# Substitutions in a nanobody against a RelE/ParE family toxin

Our target is a type II toxin-antitoxin system RelE/ParE family toxin from Actinomyces.

Target sequence: MSAEIVYSTDALVDLDEAWDFTVETSGDPDLAFQQVDALLEAVEGTRSYPLAGSRLDVVVGTPTDSRYVVAGRLLAVYSIEEHFIRVDRIFDTRQDWVSVLVRRG

Starting nanobody, numbered sequentially along the chain: EVQLLESGGGEVQPGGSLRLSCAASGFTSSIEFKSWYRQAPGKQREWVSTISPIGSTSYAESVKGRFTISRDNAKNTLYLQMSSLRAEDTAVYYCATVRYVSDPSGFTKNEYWGQGTLVTVKP

Nothing here is measured: every structure and every effect on binding is a model's prediction.

1. Our first round pairs S30P with F33Y, both in CDR1, and the nanobody is predicted to bind better. Position 30 has no lasting contact as serine or proline. The binder's Tyr33, like the phenylalanine before it, lies against the target's aromatic Trp19 and Phe33. In CDR2, Ser56 gains a hydrogen bond to target Asp16, while Ser52 stops packing against that residue. We cannot divide the credit between the substitutions, and both enter the parent sequence, the best design so far.

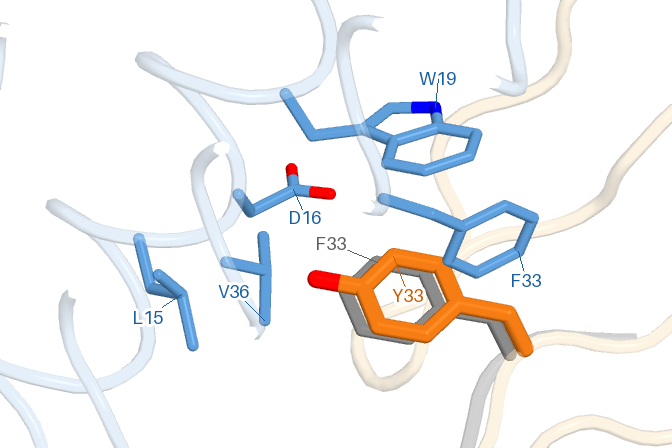
F33Y near target Leu15, Asp16, Trp19, Phe33 and Val36, with the old side chain gray, the new one orange and target residues blue. Each close-up shows one of several predicted models, with close polar atoms joined by dashes; some don't hold up in repeat predictions, and the text doesn't count them.

2. If we make Y33E and K109G, binding is probably severely compromised. The model cannot place this variant with confidence. In the parent sequence, Tyr33 meets the target's aromatic rings and Lys109, in CDR3, forms a salt bridge with target Asp37. Putting an acid against those rings and removing the bridge could each be costly, and we keep neither.

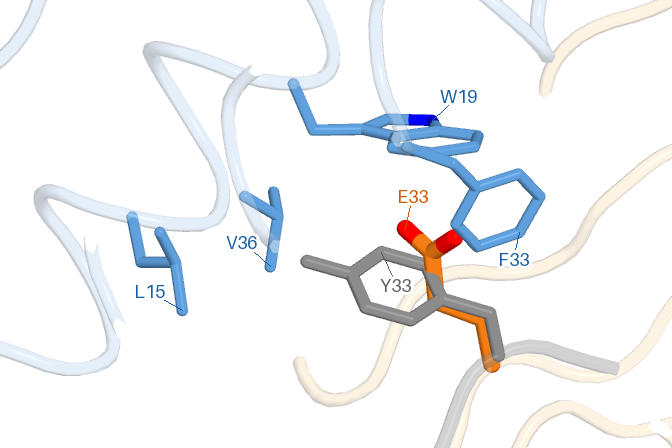
Y33E overlaid on the parent's pose, beside target Leu15, Trp19, Phe33 and Val36.

3. Consider K109N. Relative to the parent sequence, predicted affinity is lowered. Asparagine can hydrogen-bond to target Asp37, but it gives up the lysine's packing and salt bridge. A short, neutral partner seems to serve this acid less well than a long, positive one, so Lys109 stays.

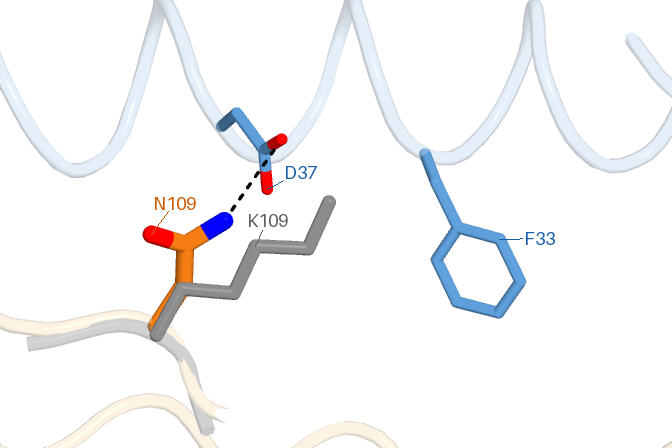
K109N with target Phe33 and Asp37.

4. There is reason to expect that G106I, in CDR3, makes binding neither stronger nor weaker. The glycine only grazes target Glu44, and isoleucine finds no consistent partner. The added hydrophobic bulk apparently has nothing to cover, and we retain glycine.

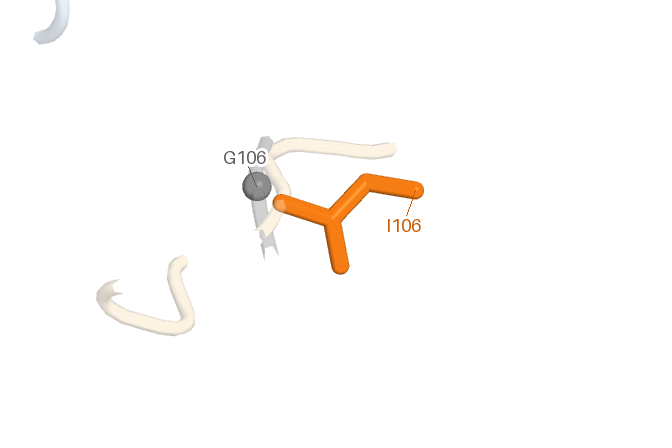
G106I, with no target residue near enough to draw.

5. With S56N, in CDR2, the nanobody is predicted to bind much as before. Serine hydrogen-bonds to target Asp16 and Asp20, whereas asparagine holds only Asp20. This side chain's bond to Asp16 therefore looks dispensable. The parent sequence is unchanged.

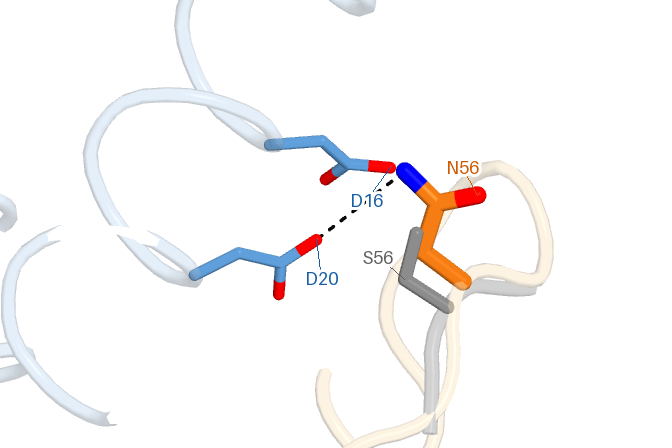
S56N with target Asp16 and Asp20.

6. If we make S52V, also in CDR2, binding is likely to improve in the model. Valine trades the serine's hydrogen bond to target Asp16 for packing against Asp16 and Trp19. Elsewhere in the binder, Tyr33 now reaches target Val36, and the Ile54 backbone bonds to Asp16 while Ser56 lets go of it. Extra nonpolar contact plausibly outweighs the lost polar bonds in this setting. Val52 is carried forward.

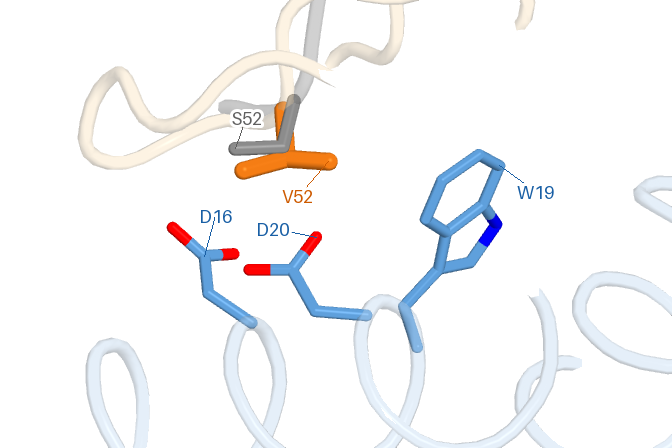
S52V with target Asp16, Trp19 and Asp20.

7. Consider V52S together with I54K. Computed affinity is raised above that of the parent sequence. The restored Ser52 rests on target Asp16 but loses valine's contact with Trp19. Lys54 does what isoleucine does, lying along target Leu12, Val13 and Asp16 with a backbone hydrogen bond to Asp16. The backbones of binder Gly55 and Ser56 now bond to that aspartate too, and Ser56 packs against it. This variant differs from the round 1 design only by I54K, so lysine accounts for the advance over that design. Its long aliphatic stem may preserve the packing while its charge suits an acidic neighborhood, although no salt bridge appears. This becomes the parent sequence.

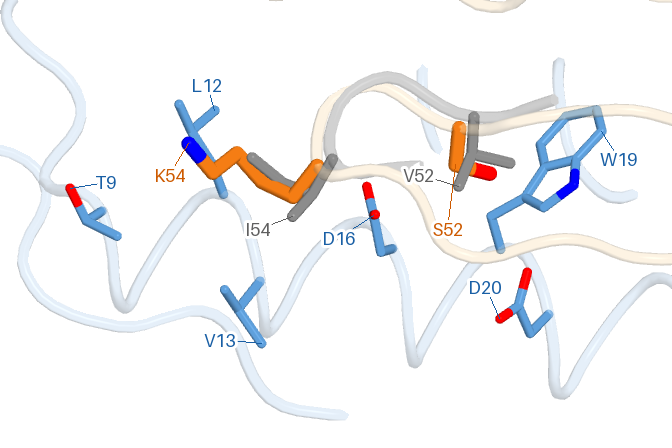
I54K and V52S with target Thr9, Leu12, Val13, Asp16, Trp19 and Asp20.

8. We can expect Y33F with K54I to make binding weaker. The binder's ring at 33 keeps its aromatic partners but loses target Val36. Ile54 makes the same contacts as lysine, yet neighboring Ser56 loses its packing and backbone bond to target Asp16. That fits the idea that lysine helps seat CDR2, though this round does not separate the two substitutions. Neither is kept.

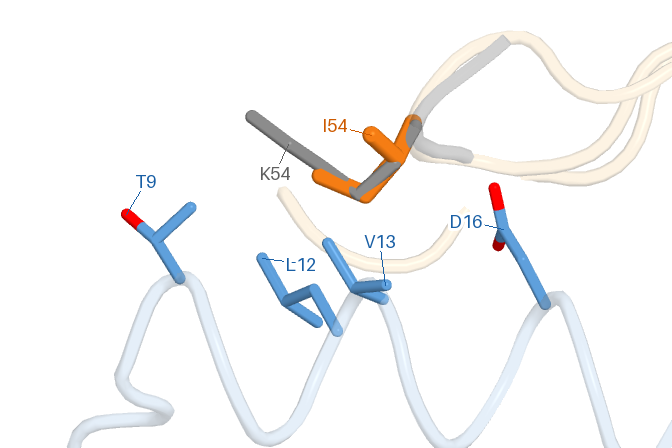
K54I with target Thr9, Leu12, Val13 and Asp16.

9. S52A and P104S together make no appreciable difference to modelled binding. Alanine sits against target Asp16 as serine does, suggesting that the hydroxyl is not essential. In CDR3, Pro104 merely brushes target Arg47, and serine there makes no regular contact. We leave both substitutions behind.

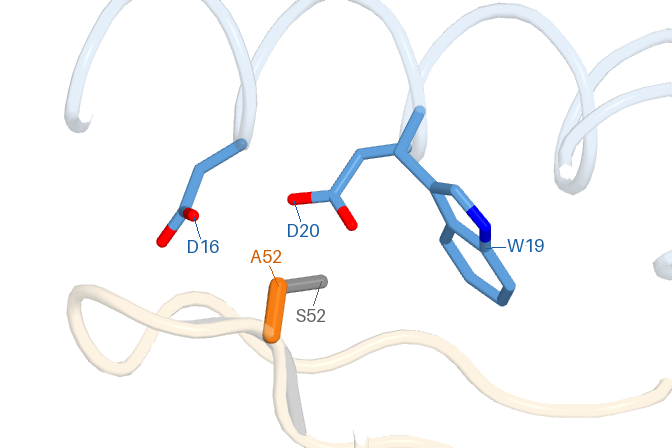
S52A with target Asp16, Trp19 and Asp20.

10. If we combine Y33F with V98I, in CDR3, predicted binding is essentially untouched. The binder's phenylalanine stays on target Trp19 and Phe33 and exchanges Val36 for Leu15, which binder Ile31 stops touching. Ile98, like valine, meets target Phe33. The hydrophobic contacts seem to be redistributed at little cost, and the parent sequence stands.

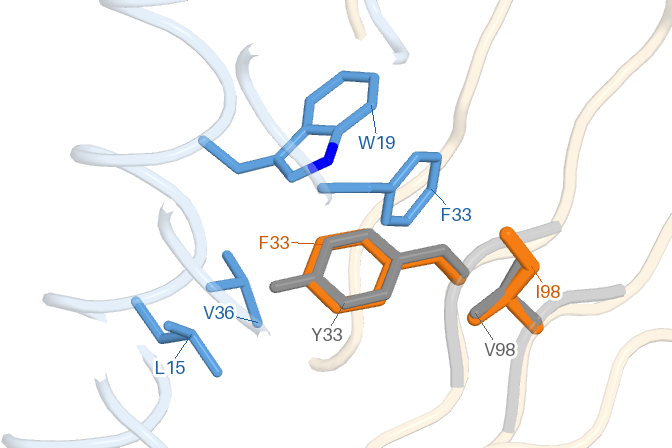
Y33F and V98I with target Leu15, Trp19, Phe33 and Val36.

11. Consider P30I. Predicted affinity is neither raised nor lowered. Proline and isoleucine both just skim target Leu12, so this position appears peripheral, with no particular need for proline's rigid ring. Pro30 remains.

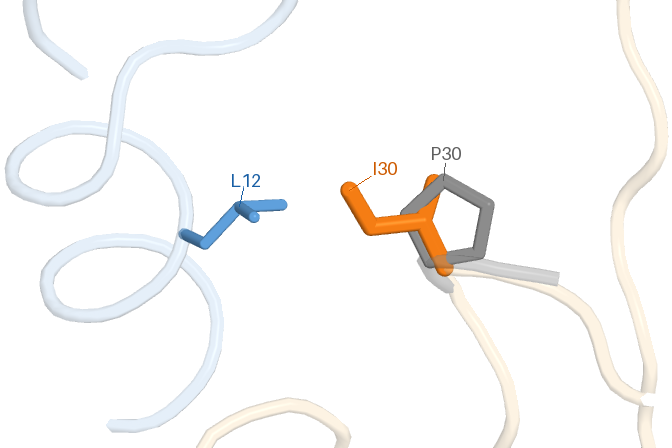
P30I with target Leu12.

12. There is reason to expect that V98I alone leaves binding about as strong as before. Either branched side chain leans on target Phe33, and the extra carbon finds no new partner. Read alongside round 10, this suggests that the hydroxyl of binder Tyr33 also matters little in the current parent sequence. We keep Val98.

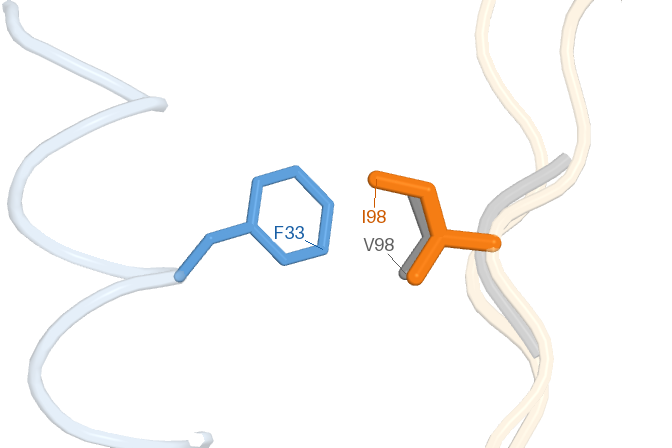
V98I with target Phe33.

13. S52V with F107K makes the nanobody bind far worse, by prediction, and no reliable complex emerges. In the parent sequence, Ser52 touches target Asp16, while Phe107 of CDR3 covers target Leu40, Glu41 and Glu44. Lysine might seem a match for those glutamates, but a ring can cover their aliphatic stems and the leucine more broadly. Since Val52 helps in round 6, suspicion falls on F107K, although valine is not tested on its own alongside Lys54. Both are set aside.

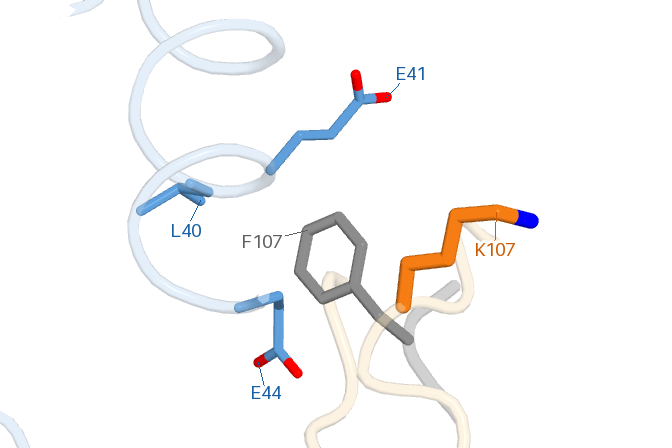
F107K overlaid on the parent's pose, beside target Leu40, Glu41 and Glu44.

14. If we make D103E, in CDR3, binding is expected to stay about the same. Aspartate has only a glancing contact with target Arg47, and the glutamate variant forms a backbone hydrogen bond to it. An added bond need not bring a net gain, and we retain Asp103.

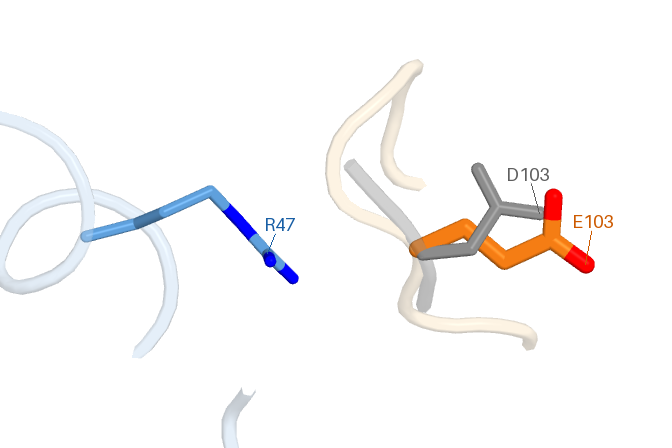
D103E with target Arg47.

15. Consider Y33F with Y100D. Computed affinity falls sharply, and the binder's placement becomes uncertain. In the parent sequence, Tyr100 of CDR3 lies across target Val36, Asp37 and Leu40 and hydrogen-bonds to Asp37. Aspartate would remove that broad surface and set one acid beside another. Because Y33F preserves its aromatic contacts and is tolerated in round 10, Y100D is the likelier cause, though it is not isolated. Neither goes forward.

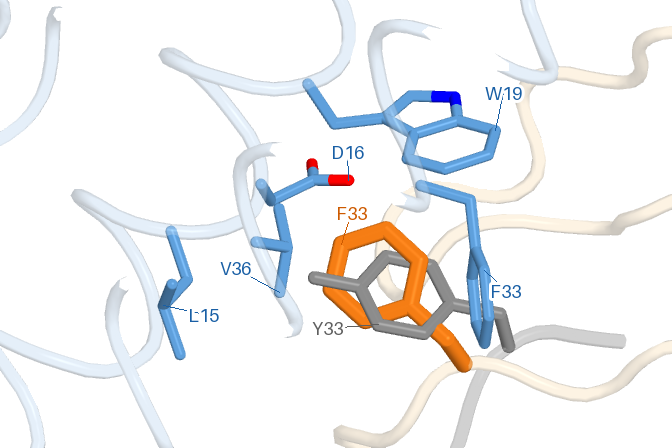
Y33F with target Leu15, Asp16, Trp19, Phe33 and Val36.

16. We expect P30I with G55D to make binding neither stronger nor weaker. Here Ile30 does settle against target Leu12. In CDR2, Asp55 keeps the glycine's backbone bond to target Asp16, which may explain why even an acid is tolerated: the bond does not use the binder's side chain. The parent sequence holds.

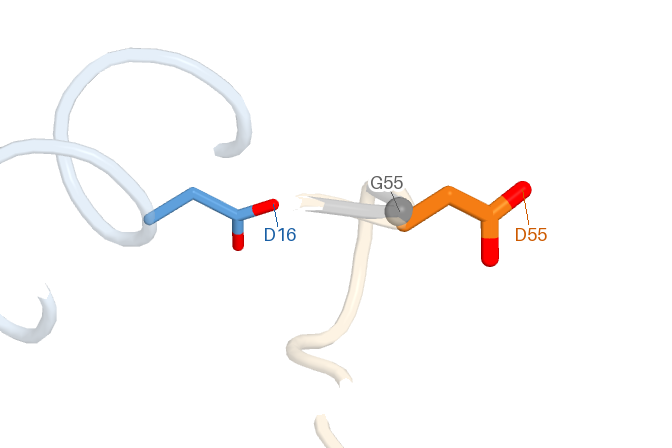
G55D with target Asp16.

17. With K109R, the nanobody is predicted to bind no differently. Arginine loses the lysine's packing against target Asp37 but preserves the salt bridge. Set against asparagine in round 3, this points to positive charge as the useful feature. We stay with lysine.

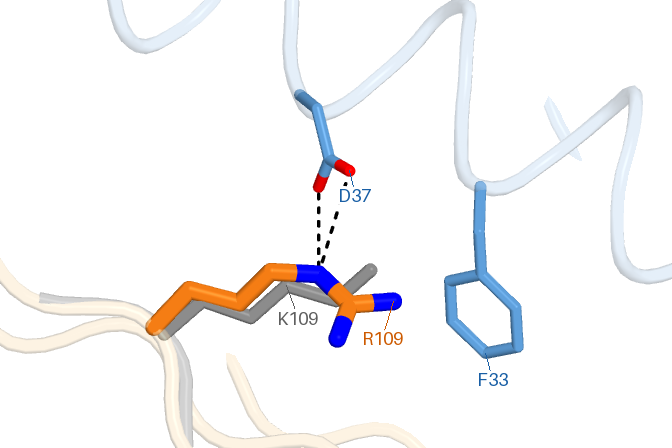
K109R with target Phe33 and Asp37.

18. If we make T57N, in CDR2, modelled binding is largely unaffected. Threonine lies at the fringe of target Asp20 and Glu44, and asparagine only at that of Asp20. Binder Ser56 picks up a hydrogen bond to target Asp16 without evident benefit, echoing round 5. Thr57 remains.

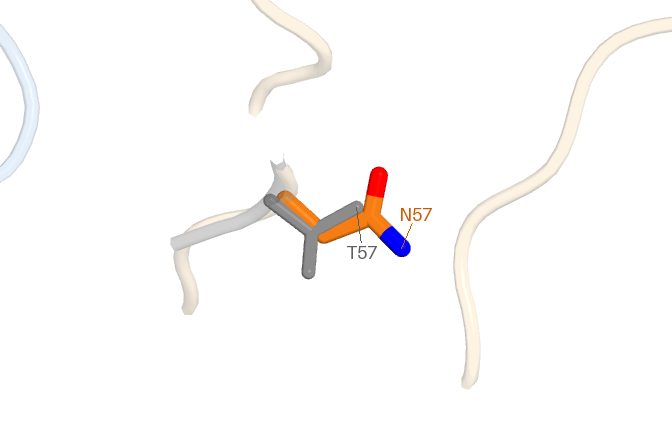
T57N, with no target residue close enough to show.

19. Consider V98D with K109E. Relative to the parent sequence, predicted affinity is greatly lowered, and the model finds no trustworthy arrangement of the two proteins. Asp98 would put a charge where valine meets target Phe33, and Glu109 would turn attraction to target Asp37 into repulsion. Either or both could be responsible, and neither is kept.

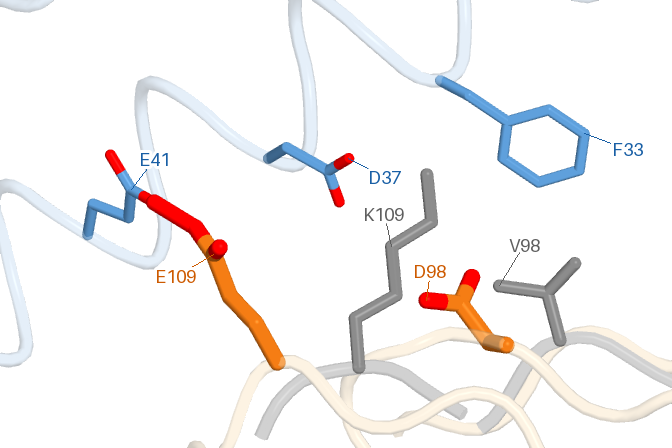
K109E and V98D with target Phe33, Asp37 and Glu41.

The best design overall is that of round 7. It differs from the start by S30P, F33Y and I54K, and is predicted to bind far better, with a confidently modelled interface.

Final sequence: EVQLLESGGGEVQPGGSLRLSCAASGFTSPIEYKSWYRQAPGKQREWVSTISPKGSTSYAESVKGRFTISRDNAKNTLYLQMSSLRAEDTAVYYCATVRYVSDPSGFTKNEYWGQGTLVTVKP

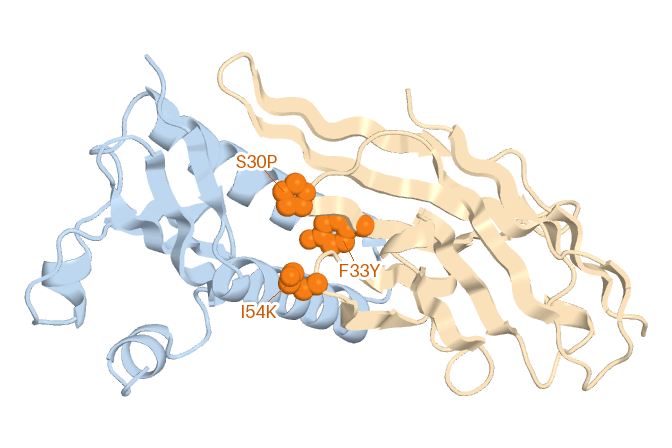
The whole final complex, with the target pale blue, the binder pale orange and the side chains that differ from the start as orange spheres.

So what does this target want? Its helices mix hydrophobic patches with acids, and the predictions favor covering those patches with nonpolar side chains. That means an aromatic ring at binder position 33 against target Trp19 and Phe33, valine or isoleucine at 98, and probably the rings of Tyr100 and Phe107 over the target's stretch from Val36 to Glu44. Binder Ile31, Trp47 and Thr50 add packing, and Ser102 hydrogen-bonds to target Glu44 and Arg47, though none of these binder positions is varied here.

Near the acids, the predictions favor lysine or arginine at binder position 109 for target Asp37, and lysine at 54, with the CDR2 backbone gathered around target Asp16. Position 52 takes a small side chain, with valine preferred over serine when 54 is isoleucine. The substitutions tried at 55, 56, 57, 103, 104 and 106 change little. The predictions argue against losing the positive charge at 109 and against placing a charge at 33, 98, 100 or 107, although that last warning rests on paired substitutions.